Student: The target is the phosphocarrier protein HPr from Corynebacterium: MASKTVKVGSTVGLHARPATVIADAAGEYDDEILLTLVGGDDDDETDAASSLMIMAMGAEFGDEVVVTSDNAEAVEAIAALIAKNLDDE

The starting design is a 65-residue minibinder: SDEEIKAIINNIRDRALGGEDPEALLKENVRIGDRPIAQGVSEEVLNMFIAEAILLKAMIKALRQ

Here is the predicted structure of the unmutated complex.
Amino acid sequence: MASKTVKVGSTVGLHARPATVIADAAGEYDDEILLTLVGGDDDDETDAASSLMIMAMGAEFGDEVVVTSDNAEAVEAIAALIAKNLDDE
Amino acid sequence: SDEEIKAIINNIRDRALGGEDPEALLKENVRIGDRPIAQGVSEEVLNMFIAEAILLKAMIKALRQ
């Protein structure tokens, strides 16, 4: 089980377009990838492959998100996407 | 078929209010929403899926208290 904490880089937060980009990338992995909002409920794990659950998580610019998976490559890749400003594309 | 999707979302909410397990209903809400959201639903329908997920999460939290 690998994990990494990153700050949301999308200035608009993890809204529909950033959420979709992250979910599409996470869906390419066979491994489960979970997101947890720092300062939120620890029980409130979000499936990174679901854009709906990412949007429902309510992560805004600068919020910290923990990415967790058995696949360390997936953790690094998804954390990098979360940290990137996706709303400029 | 926005009307069909809205009917499904409302059914999940009614079942949750009727006492059905909100953890199972949240999984169902996500499963039903995955493909339509990827295909591009109206903003109204998107917001309804998100609001339903938030409601179900709040109900789960309340039961754990």

How does it sit?

Tutor: Its second and third helices cover a hydrophobic, helical patch of HPr. Binder Leu26 and Val30 meet target Met53, and Val30, Ile37 and Phe49 surround target Leu52. Binder Leu46 and Ile50 rest on target Met55, and Ile54 on target Ala56. Binder Lys57 hydrogen-bonds to that alanine's backbone and forms a salt bridge with target Asp44, while Arg64 pairs with target Asp43. All structures and binding effects here are computed, and only experiments could confirm them.

Student: What verdict would you give the binder replacement Asp34Glu?

Tutor: Favourable; predicted binding goes up, and this candidate becomes the baseline. The aspartate in helix 2 only grazes target Ser50, and the longer glutamate has no steady partner, so the contacts don't explain the gain.

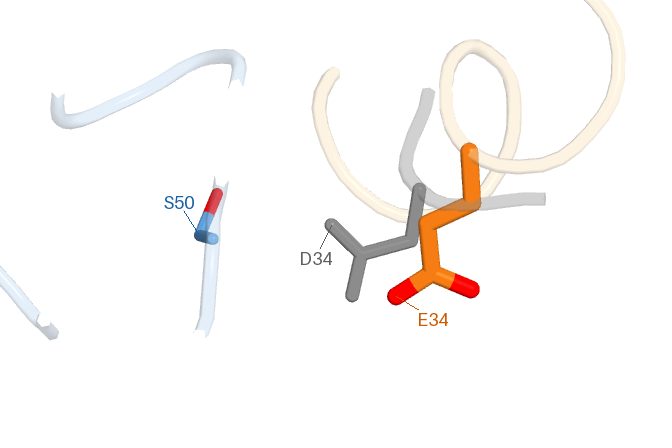
Asp34Glu near target Ser50, with the old side chain gray, the new one orange and the target blue. Here and below, any dashes link polar atoms that lie close in one sampled model; the text counts only contacts that most of the models share.

Student: Should Leu26Met + Ile50Leu + Arg64Lys be considered a gain-of-binding candidate?

Tutor: No, it is predicted to lose binding. Position 26 stays on target Met53, position 50 adds target Ala56 to Leu52 and Met55, and position 64 only brushes target Asp43 either way. However, binder Ile54 leaves Ala56, and Lys57 loses its salt bridge to target Asp44. Even conservative replacements may unsettle their neighbours.

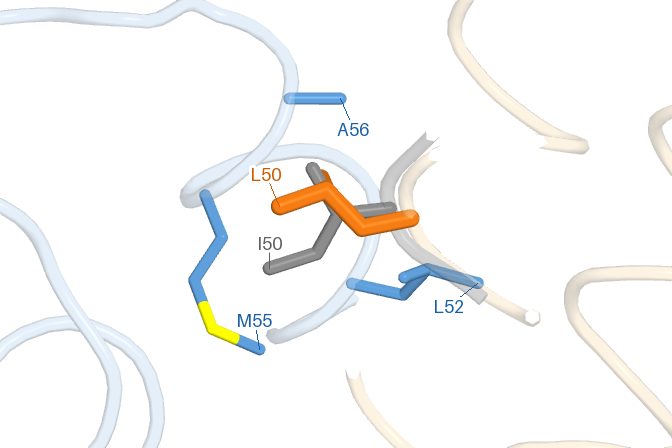
Ile50Leu with target Leu52, Met55 and Ala56.

Student: Quick sanity check on Asn29Trp: gain, loss, or wash?

Tutor: A predicted loss. Despite its size, tryptophan only skims target Leu52, as asparagine does. Binder Ala53 gains contact with that leucine, so the cause is unclear, though the ring may fit poorly here.

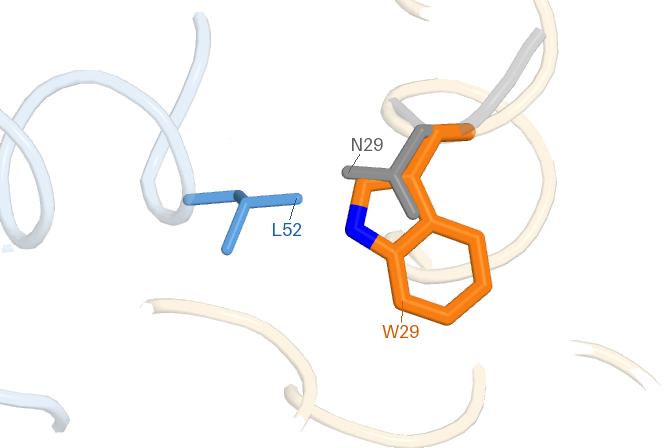
Asn29Trp beside target Leu52.

Student: Up, down, or flat: how does Arg64Lys alone affect binding?

Tutor: About flat in the model, so arginine stays. Its faint contact with target Asp43 fades with lysine, but the positive charge remains. That contact probably contributes little.

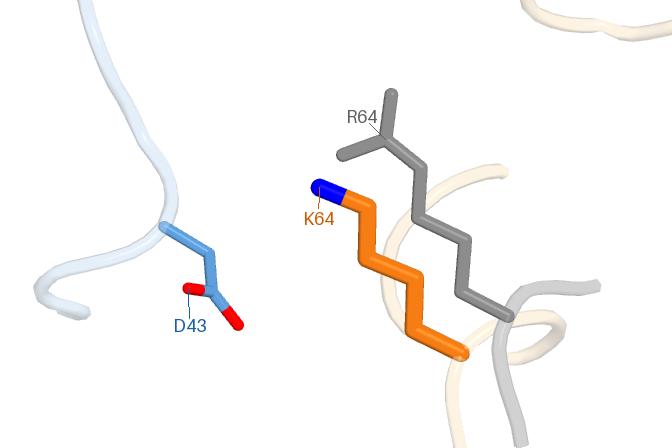
Arg64Lys near target Asp43.

Student: What is your verdict on Leu26Trp + Val30Ser + Ile50Phe?

Tutor: Very unfavourable; predicted binding falls sharply. In the baseline, binder Leu26 and Val30 cover target Met53, and Ile50 meets target Leu52 and Met55. The candidate has no reliable placement. Two bulky rings and a small polar serine may spoil the hydrophobic fit, but their effects can't be separated.

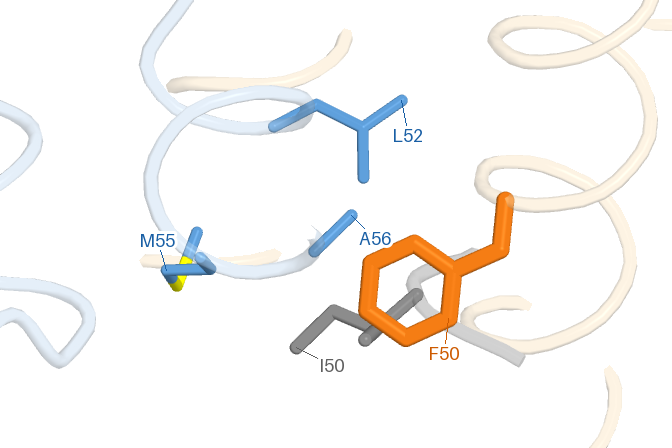
Ile50Phe with target Leu52, Met55 and Ala56.

Student: Does Asn29Leu count as a gain of binding?

Tutor: Yes, it gains predicted binding and becomes the baseline. Leucine settles against target Leu52, which the polar asparagine hardly reaches. Binder Ala53 also meets Leu52, while Ile50 lets go of it. Given the tryptophan result, a moderately sized hydrophobic side chain seems to suit this spot.

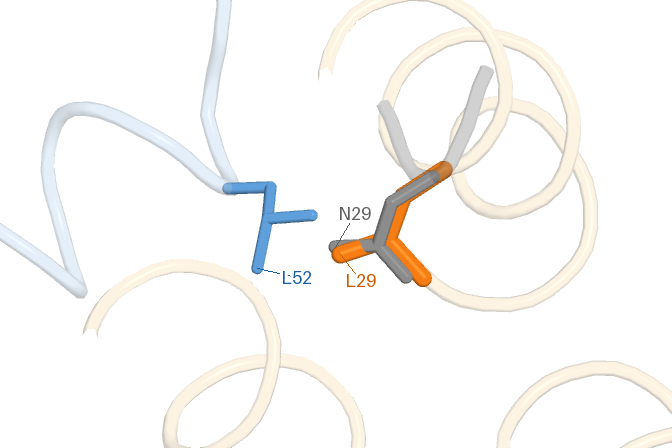
Asn29Leu beside target Leu52.

Student: Leu29Phe + Ile50Tyr: gain, loss, or wash?

Tutor: A large predicted loss, with no dependable bound arrangement. Aromatic rings replace the aliphatic side chains lying on target Leu52 and Met55, respectively. Crowding is plausible at either position.

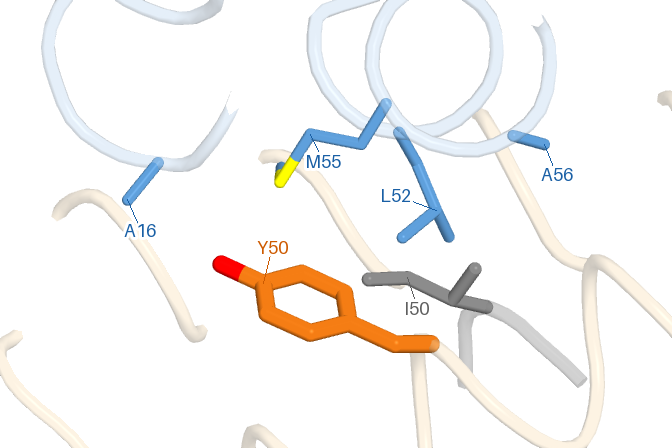
Ile50Tyr with target Ala16, Leu52, Met55 and Ala56.

Student: Is binding up, down, or flat with Ile50Leu + Lys57Ile?

Tutor: Far down, by prediction. Baseline Ile50 touches target Met55 and Lys57 touches target Met53, but the candidate's placement is uncertain. Leucine changes the branching at 50, and isoleucine removes a positive charge near target Asp44. Either could contribute.

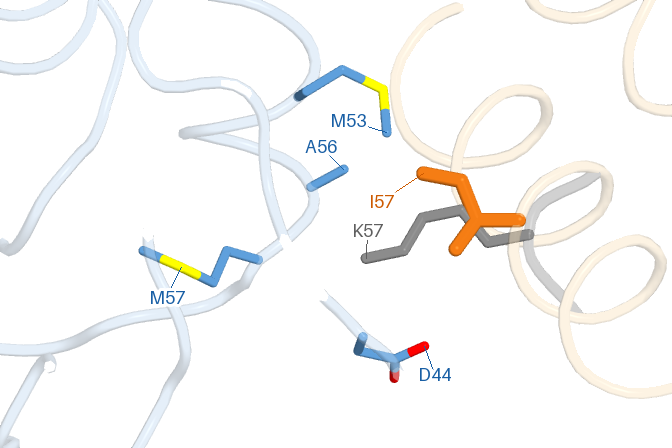
Lys57Ile, overlaid on the earlier design's pose, with target Asp44, Met53, Ala56 and Met57.

Student: How would you judge Glu34Asp + Pro36Lys?

Tutor: Favourably; modelled binding rises, and both enter the baseline. Where glutamate has no steady contact, the restored aspartate nestles against target Ser50 and hydrogen-bonds to Ser50, Ser51 and the backbone of Ser51 and Leu52. A carboxylate suits such hydroxyls and backbone amides at a helix's start. Binder Lys57 meanwhile leaves target Met53.

Neither residue at 36 holds onto HPr. Since the starting design has Asp34 without these bonds, removing proline may help position it, as may the earlier Asn29Leu. Neither idea is tested separately.

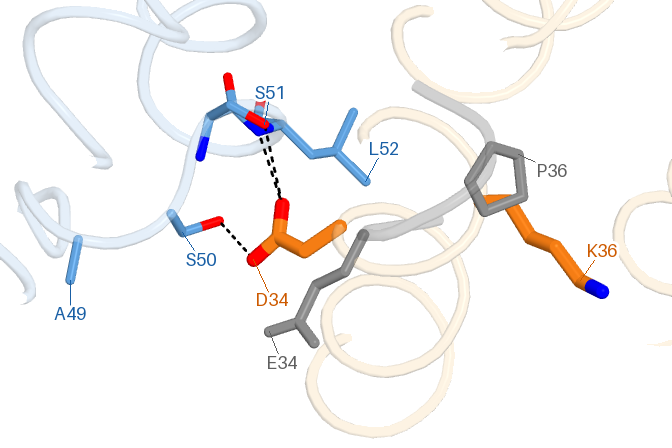
Glu34Asp + Pro36Lys with target Ala49, Ser50, Ser51 and Leu52.

Student: Is Val41Ile a gain-of-binding replacement?

Tutor: No, predicted binding is about neutral, and valine stays. Neither side chain at this loop position engages the target, so the extra carbon presumably has nothing to grip.

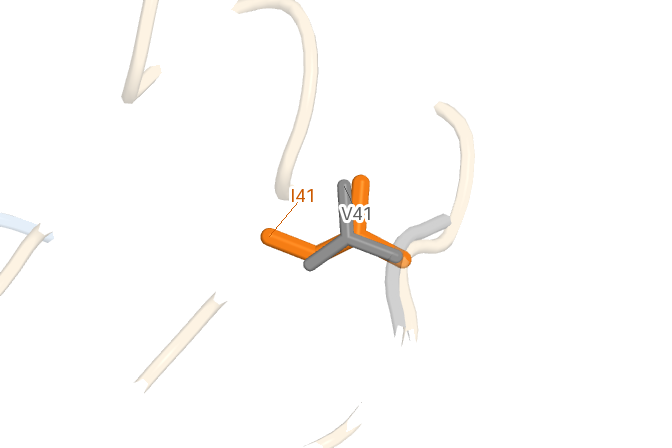
Val41Ile, with no target residue close enough to draw.

Student: Gain, loss, or wash for Asp14Glu + Glu52Leu + Ile54Arg?

Tutor: A computed gain, and all three are carried forward. Binder Arg54 keeps isoleucine's contact with target Ala56 and adds hydrogen bonds to the backbone of Met55 and Ala56, as suits a long side chain tipped with donors. Binder Lys57 also regains target Met53. Binder positions 14 and 52 make no lasting target contact before or after, so arginine offers the visible explanation, though its share isn't isolated.

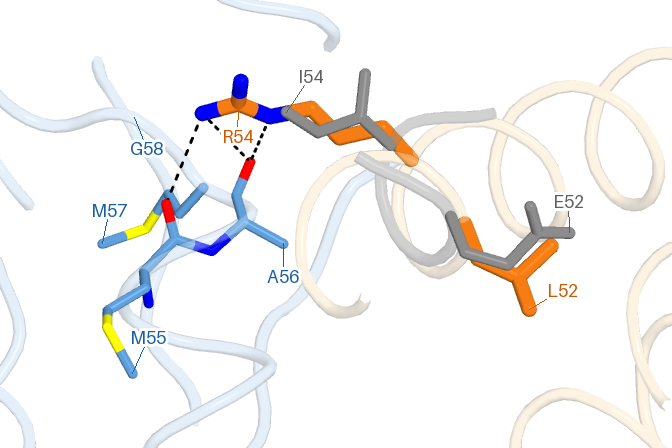
Ile54Arg + Glu52Leu with target Met55, Ala56, Met57 and Gly58.

Student: Up, down, or flat for Gly33Ala + Ile37Val + Arg54Pro?

Tutor: Steeply down in the prediction, with no trustworthy pose. Baseline Gly33 grazes target Leu52, Ile37 spans target Leu52 and Met55, and Arg54 bonds to the target backbone. Proline cannot donate those bonds and may kink helix 3, while the other replacements could disturb the fit around Leu52.

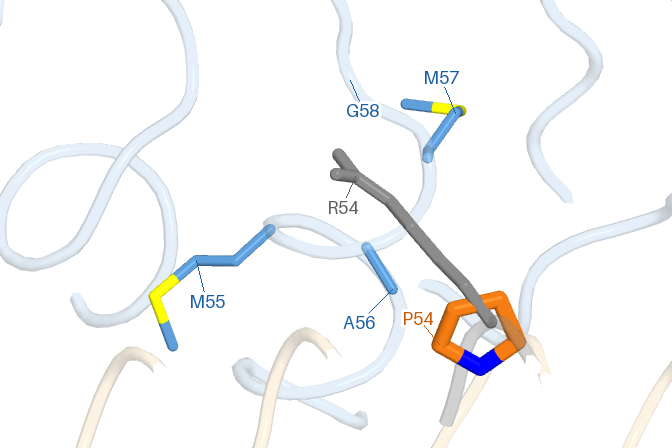
Arg54Pro with target Met55, Ala56, Met57 and Gly58.

Student: What verdict does Leu29Val + Val30Leu + Leu63Ala get?

Tutor: Strongly unfavourable; expected binding drops a long way. The shorter Val29 scarcely reaches target Leu52. Binder Leu30 adds Leu52 to its contact with target Met53, but binder Leu26 and Lys57 both lose that methionine. Position 63 remains off the interface. Shifting bulk between neighbours apparently fails to preserve the fit.

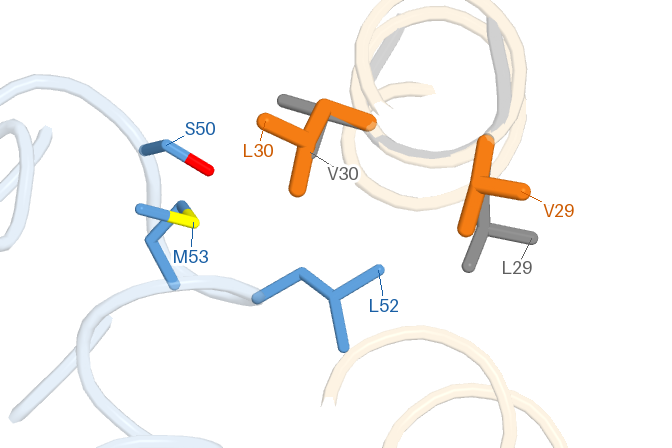
Val30Leu + Leu29Val with target Ser50, Leu52 and Met53.

Student: Should Leu26Phe be considered a gain?

Tutor: No, modelled binding is roughly unchanged, so leucine stays. The ring takes over its contact with target Met53, which binder Lys57 loses. One hydrophobic cover seems about as useful as the other.

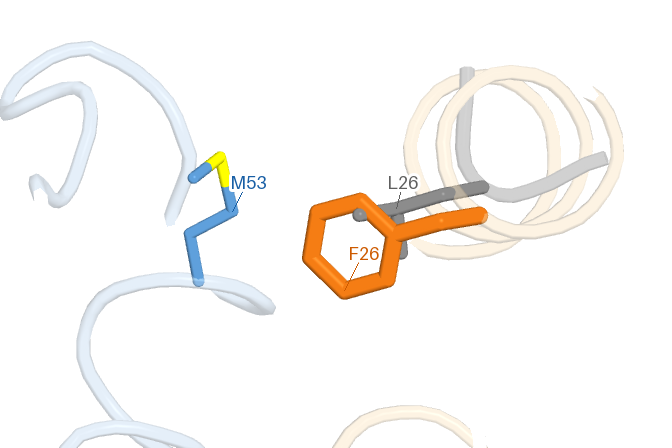
Leu26Phe beside target Met53.

Student: Quick check on Leu26Tyr: gain, loss, or wash?

Tutor: A predicted wash, leaving the baseline unchanged. Tyrosine also lies against target Met53, while binder Lys57 trades that methionine for a hydrogen bond to the backbone of target Ala56. Position 26 appears to have room for either ring.

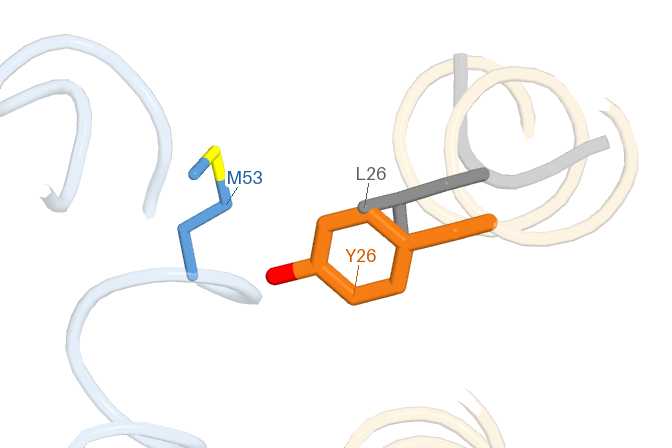
Leu26Tyr beside target Met53.

Student: Does Val30Met + Leu46Gly + Ile50Tyr leave binding up, down, or flat?

Tutor: Far down in the model, and no convincing complex emerges. Baseline Val30 meets target Met53, while Leu46 and Ile50 hold target Met55. Glycine removes a packing side chain and can weaken a helix, and the two larger residues may crowd the interface.

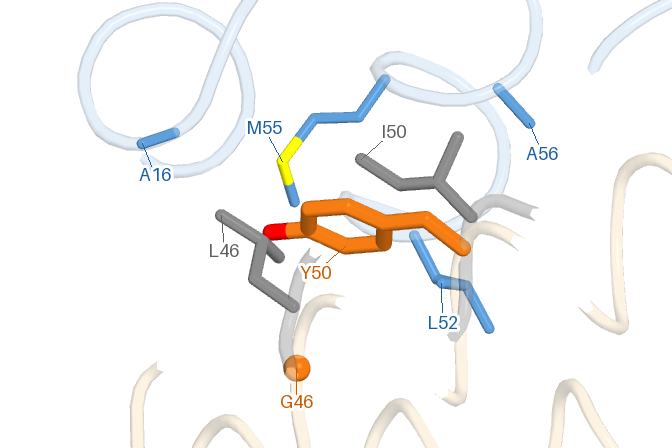
Ile50Tyr + Leu46Gly with target Ala16, Leu52, Met55 and Ala56.

Student: What is the verdict on Ile37Val alone?

Tutor: Unfavourable; predicted binding goes down, so isoleucine stays. It reaches both target Leu52 and Met55, whereas valine keeps only Met55. That one extra carbon seems to matter for bridging them.

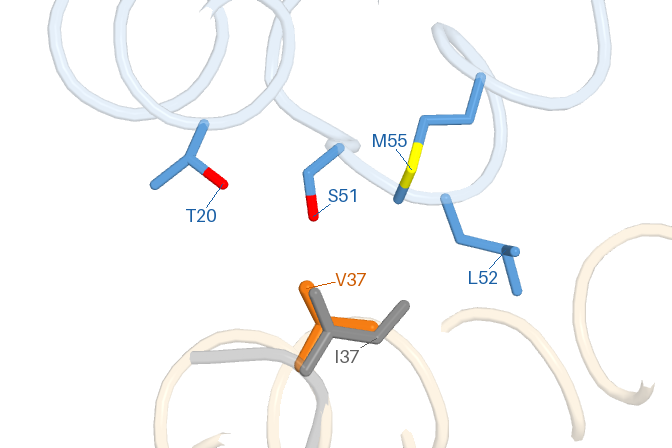
Ile37Val with target Thr20, Ser51, Leu52 and Met55.

Student: Which design comes out best overall?

Tutor: The one carrying Asp14Glu + Asn29Leu + Pro36Lys + Glu52Leu + Ile54Arg, with Asp34 restored. Its modelled interface is confident, and its predicted binding is far better than the starting design's: SDEEIKAIINNIRERALGGEDPEALLKELVRIGDRKIAQGVSEEVLNMFIALARLLKAMIKALRQ

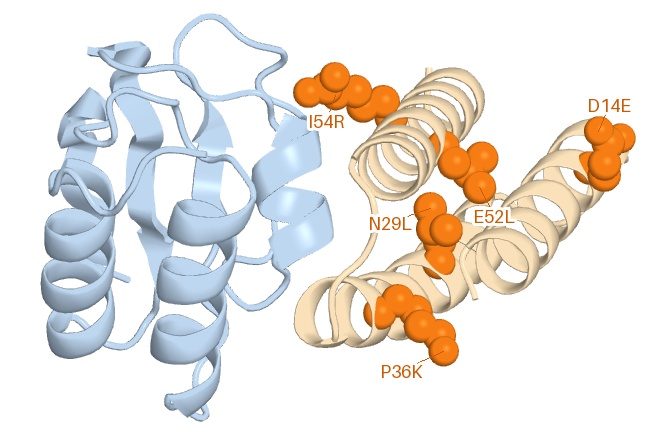
The final complex, with the target pale blue, the binder pale orange and side chains that differ from the start as orange spheres.

Student: So what does this target want from a binder?

Tutor: The predictions favour a closely fitted hydrophobic surface: binder Leu29, Ile37, Phe49 and Ala53 around target Leu52; Ile37, Leu46 and Ile50 on target Met55; and Leu26 and Val30 on target Met53. Phenylalanine or tyrosine is tolerated at 26.

Around that core they favour polar anchors. Binder Asp34 accepts hydrogen bonds around target Ser50 and Ser51, Arg54 donates them to the backbone of target Met55 and Ala56, and Lys57 and Lys61 form salt bridges with target Asp44 and Asp41, respectively.

They argue against tryptophan at 29 and against shortening Ile37. Replacing Ile50, especially with an aromatic residue, removing the charge at 57, and putting glycine or proline into helix 3 also look risky, although that evidence comes only from combined replacements.